# Editing a minibinder against a BrnT family toxin

The target, a BrnT family toxin from Burkholderiaceae: MFFVTTITWKVTFDTAKNEANQHKHGVSLALAKSIDWSALWCAPDTRRDYGELREIGYAQIEGQLFCVVFTQRGRTFRVISLRKANSREVKRYVEQT

The starting minibinder, 82 residues long: NEKEKIRKKYKKILKKYIKKNIDKFNKKYPKQAKAIAEWILRKVVQSKPKQLFHVAKVAEKYTGDKKLAKLIREDAKELLSQ

The site centres on target strands carrying W41 to P44, E55 and F70 to Q72, bordered by helical W37 to A39 and loop residues including W9, D36, L53 and R75. The binder faces it mainly with helix 2, helix 3 and the loop between them.

All structures and binding effects described here are computed, not measured. Each variant edits the incumbent, the best binder so far, and is compared with it.

## 1. W39E

Binder W39, in helix 2, lies against target C42, A43, P44, L53 and E55, and hydrogen-bonds to E55. With glutamate here, predicted affinity is far lower. No reliable bound arrangement emerges, probably because the edit removes a broad packing surface and brings negative charge near target E55.

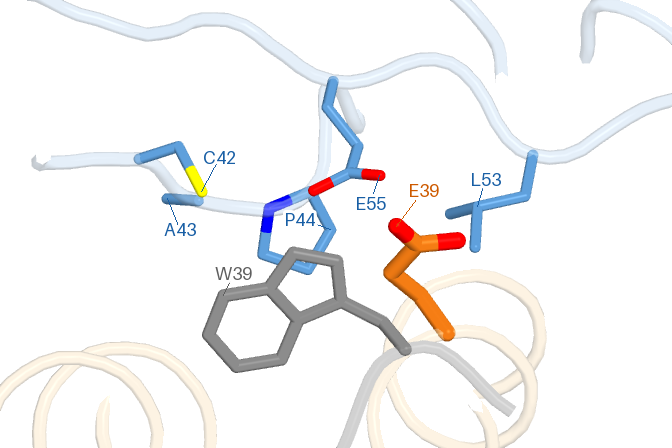
W39E laid onto the incumbent's pose, with the old side chain gray, the new one orange, and target C42, A43, P44, L53 and E55 blue. Throughout, dashed lines are the polar contacts of just the one model drawn; some don't hold up in repeat predictions, and the text doesn't count them.

## 2. K48D and H54F

The binder's loop residue K48 forms a salt bridge with target D36 and meets S38 through packing and a backbone hydrogen bond. Binder H54, in helix 3, rests on target W41 and hydrogen-bonds to it and to the C42 backbone. The double variant is predicted to bind worse.

D48 makes no consistent contact, while F54 keeps only the packing against target W41. Charge repulsion at 48 or lost hydrogen bonds at 54 could each be responsible.

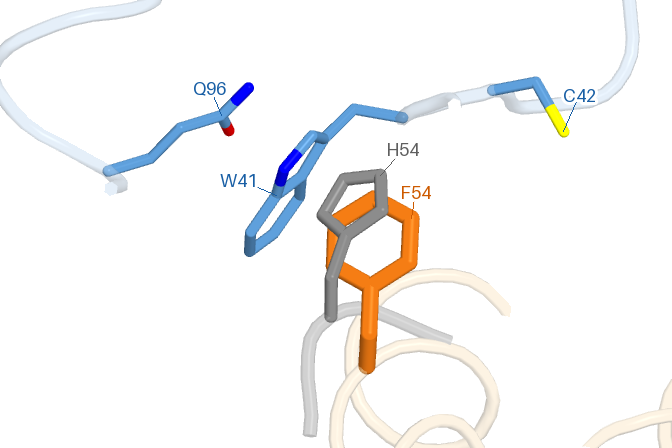
H54F beside target W41, C42 and Q96.

## 3. I36S

In binder helix 2, I36 touches target P44. Serine leaves predicted binding about the same. S36 has no stable partner on the target, which suggests that the original contact contributes little.

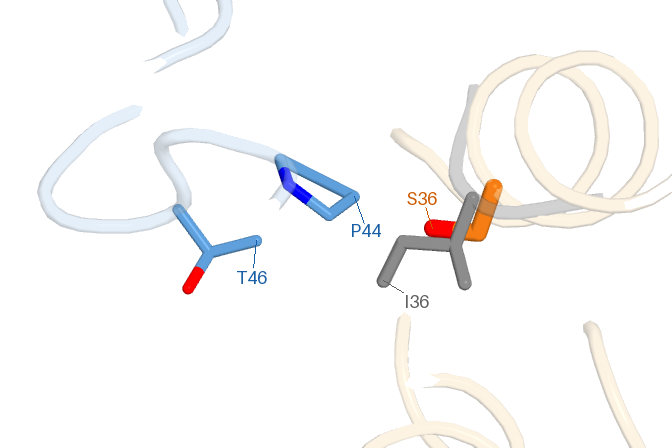
I36S with target P44 and T46.

## 4. K31R

Binder K31 sits in a loop against target D49. Predicted affinity is essentially unchanged with arginine. R31 only grazes D49, as might be expected of a peripheral position where the edit preserves charge.

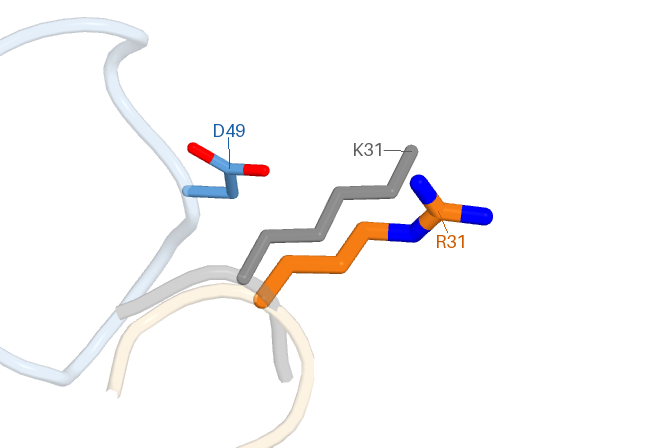
K31R with target D49.

## 5. Q46Y

Q46, in binder helix 2, leans on target W9 and hydrogen-bonds to Q72. With tyrosine, the modelled interaction gets weaker. Y46 still meets W9 but lacks the hydrogen bond. That loss need not be the cause, since a large, rigid ring may simply fit poorly here.

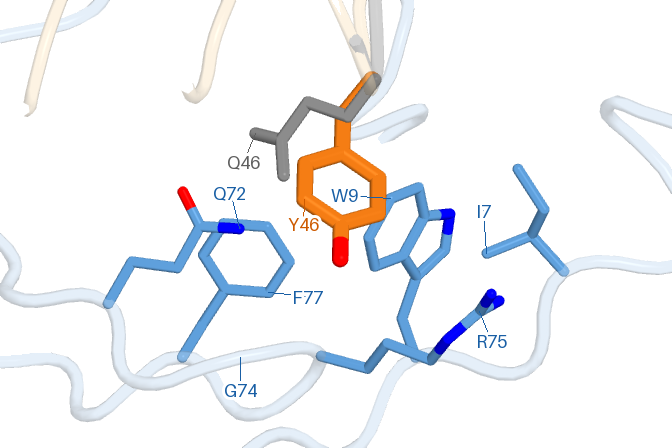
Q46Y among target W9, Q72, R75 and F77.

## 6. I36P

Proline now replaces binder I36, the helix 2 contact with target P44. Predicted binding is far weaker, and the binder cannot be placed with confidence. Because serine is tolerated here, the likely problem is the backbone: proline lacks the amide hydrogen that a helix needs and can kink it.

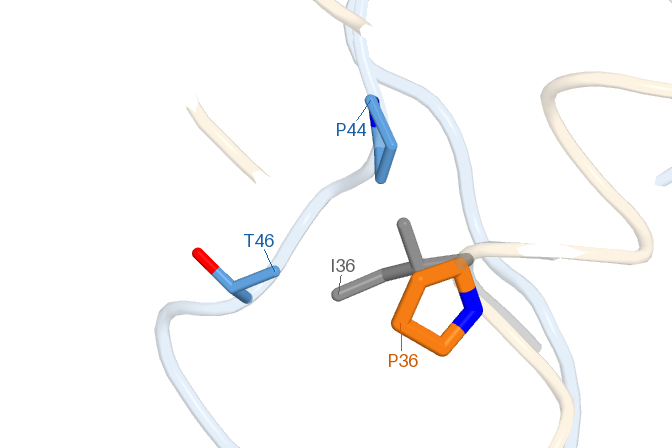
I36P laid onto the incumbent's pose, with target P44 and T46.

## 7. E2W and V58F

Binder E2, in helix 1, has no lasting target contact, while V58, in helix 3, touches target A43. This pair of edits makes predicted affinity much lower.

W2 finds no steady partner, F58 still meets A43, and binder Q51 loses its hydrogen bond to the target A39 backbone. The larger ring at 58 may displace helix 3, although an effect of E2W cannot be excluded.

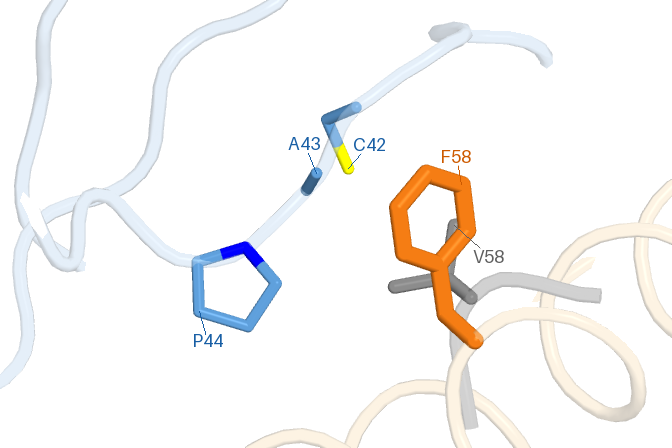
V58F beside target C42, A43 and P44.

## 8. K43E

From helix 2, binder K43 contacts target C42 and forms a salt bridge with E55. The charge-reversed variant is predicted to bind worse. E43 sits close to the equally negative E55, and binder K48 loses its bonds to target D36 and S38. Repulsion probably unsettles the interface more than new hydrogen bonds from binder R42 and Q51 can offset.

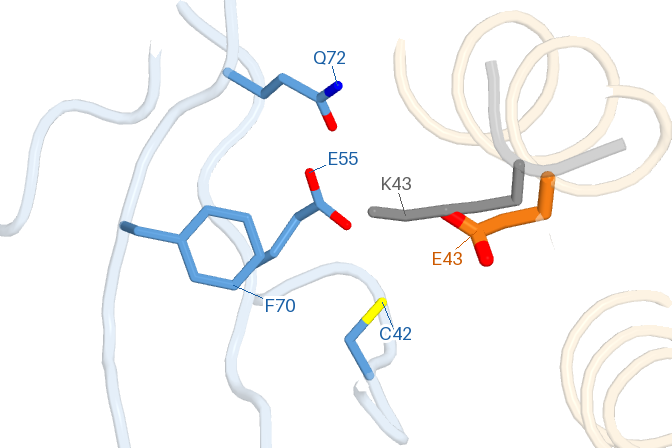
K43E with target C42, E55, F70 and Q72.

## 9. Q51V

Binder Q51, in helix 3, rests against target A39 and hydrogen-bonds to its backbone. With valine the modelled interaction gets stronger, and this variant replaces the starting design as incumbent.

V51 gives up the hydrogen bond but touches target W41 as well as A39. Covering this nonpolar surface is plausibly worth more than a hydrogen bond that water could also supply.

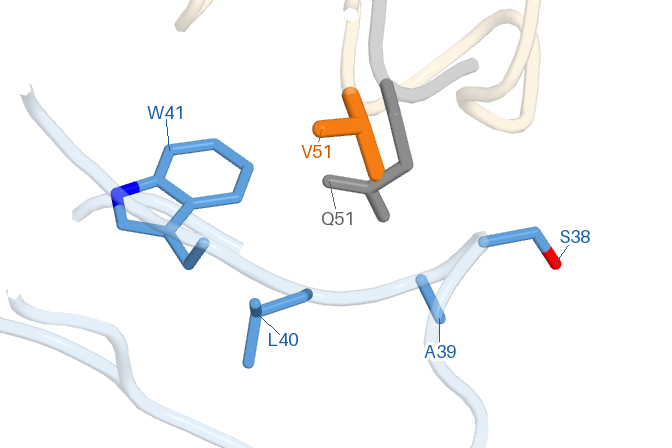
Q51V beside target S38, A39, L40 and W41.

## 10. I36E and H54E

Glutamates replace binder I36, which touches target P44, and binder H54, which engages target W41 and the C42 backbone. Predicted affinity is far lower. There is no dependable pose, so contacts cannot explain the result. Burying either charge could be costly, as could losing the histidine's interactions.

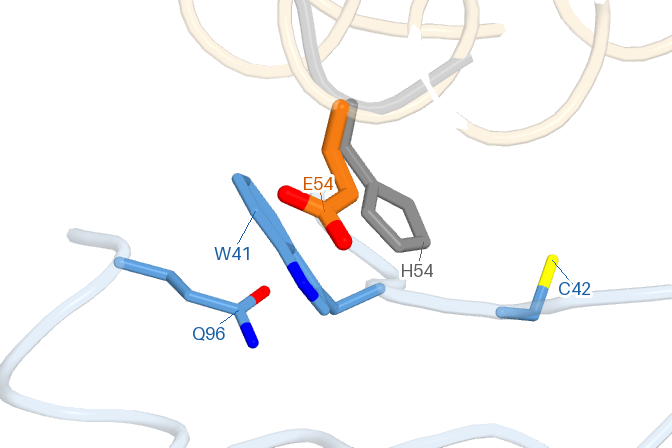
H54E laid onto the incumbent's pose, with target W41, C42 and Q96.

## 11. K48Q

Binder K48 pairs with target D36 and holds S38 from the loop. Glutamine makes little difference to predicted binding, and the incumbent stays. Q48 hydrogen-bonds to both target residues, preserves the backbone link to S38, and lies against S38 and A39. These neutral contacts apparently can stand in for the salt bridge.

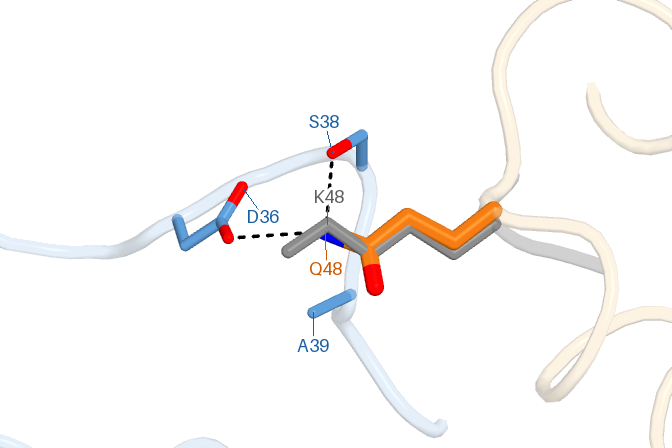
K48Q with target D36, S38 and A39.

## 12. H54R

Binder H54 packs against target W41 and hydrogen-bonds to both W41 and the C42 backbone. The arginine variant is predicted to bind about equally well and is not carried forward. R54 retains the packing and the bond to C42, suggesting that the hydrogen bond to W41 is dispensable.

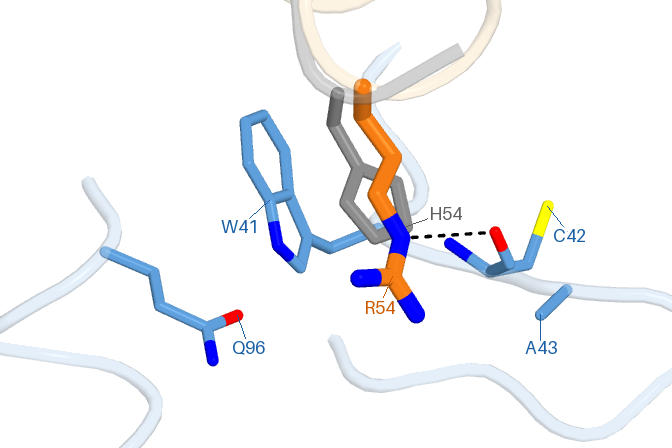
H54R beside target W41, C42, A43 and Q96.

## 13. Q46P

Proline replaces binder Q46, the helix 2 partner of target W9 and Q72. The modelled interaction gets much weaker. P46 holds no consistent contact with the target, so the edit probably both gives up useful packing and distorts the end of the helix.

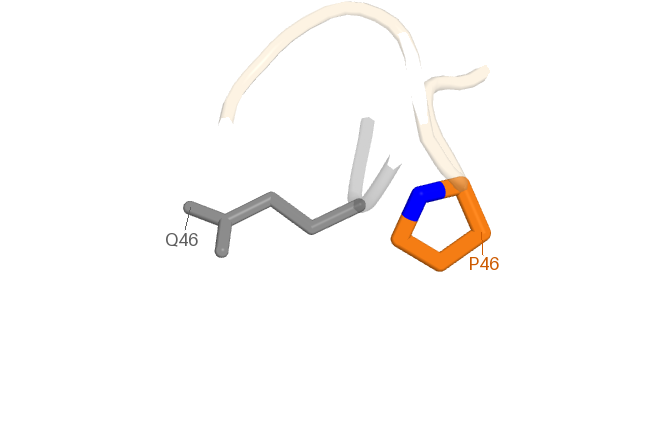
Q46P, with the incumbent laid onto the variant's pose and no target residue near enough to draw.

## 14. W39F and V58I

Binder W39 covers target C42, A43, P44, L53 and E55, with a hydrogen bond to E55. In the incumbent, V58 touches target A43 and P44. Predicted affinity is higher with these two edits, and both join Q51V in the new incumbent.

F39 covers the same residues without the hydrogen bond, and I58 meets A43. Aromatic packing therefore seems to matter more at 39 than the polar bond does, but neither edit can be credited alone.

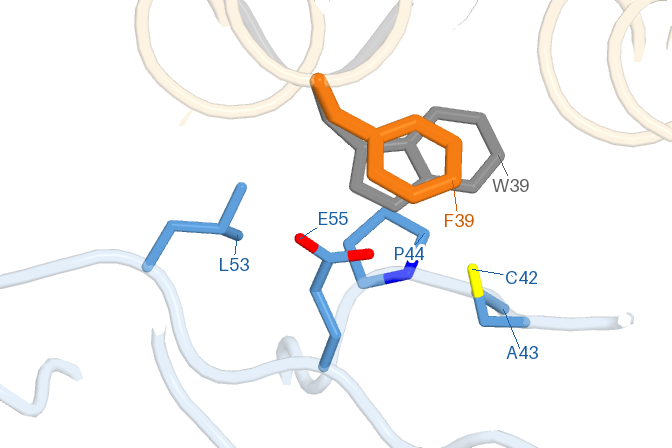
W39F with target C42, A43, P44, L53 and E55.

## 15. Q46I

Isoleucine replaces binder Q46, which still touches target W9 and hydrogen-bonds to Q72. This variant is predicted to bind better and becomes the incumbent.

I46 nestles against target W9 and R75. Binder E4 gains a salt bridge with R75 and binder R42 gains contacts with target L53, while binder Q32 and Y62 leave target T46. Given the tyrosine and proline results, this position seems to suit a moderately sized hydrophobic residue that preserves the helix.

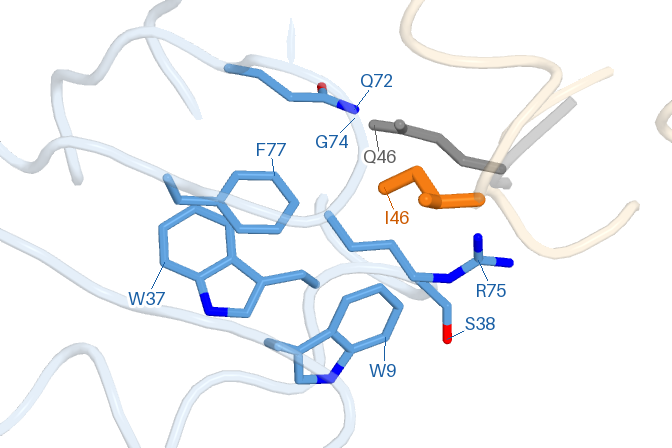
Q46I among target W9, W37, Q72, R75 and F77.

## 16. K48L and K50Y

Binder K48 bonds to target D36 and S38, and binder K50, in helix 3, hydrogen-bonds to the target T97 backbone. Predicted binding is far weaker with both lysines replaced, and no trustworthy pose is found. Losing polar contacts is a plausible cause, but the two edits cannot be separated.

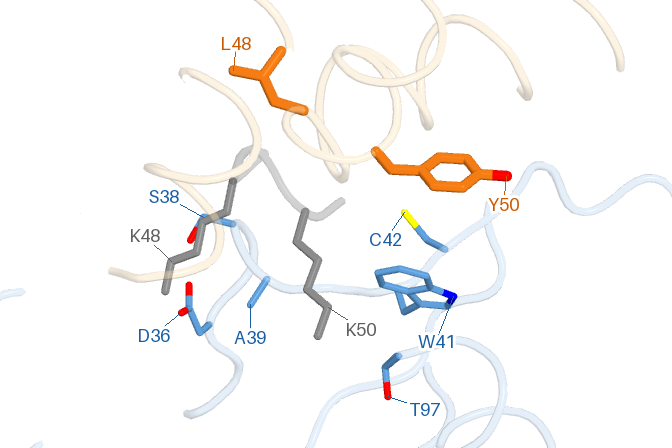
K48L and K50Y laid onto the incumbent's pose, with target D36, S38, W41 and T97.

## What the predictions favor

The best design carries W39F, Q46I, Q51V and V58I. It has a confidently modelled interface and is predicted to bind far better than the start.

Its sequence: NEKEKIRKKYKKILKKYIKKNIDKFNKKYPKQAKAIAEFILRKVVISKPKVLFHVAKIAEKYTGDKKLAKLIREDAKELLSQ

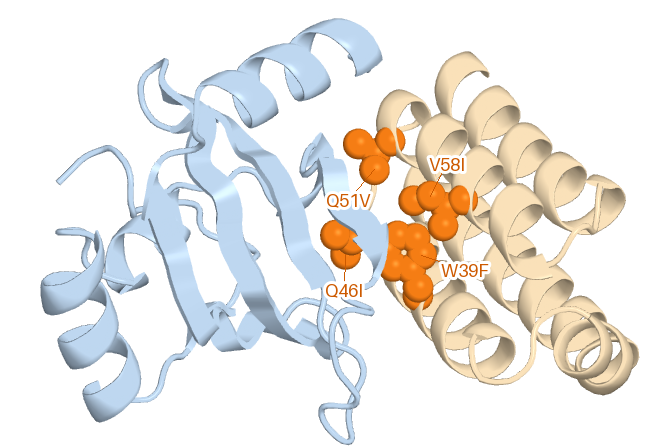
The final complex, with the target pale blue, the binder pale orange and the side chains changed from the start as orange spheres.

The predictions favor an aromatic residue at binder position 39, over target C42 to P44. Around it they favor branched hydrophobic side chains: isoleucine at 46 against target W9 and R75, valine at 51 against target A39 to W41, and valine or isoleucine at 58 against target A43.

Polar contacts frame this packing. Binder R42 and K43 supply positive charge to target E55. Position 48 accepts lysine or glutamine for target D36 and S38, and position 54 accepts histidine or arginine for target W41 and the C42 backbone.

The predictions argue against acidic residues at binder positions 39 and 43, proline in helix 2, and tyrosine at 46. Paired edits also cast doubt, less directly, on phenylalanine at 58 and on giving up the polar contacts at 48, 50 and 54.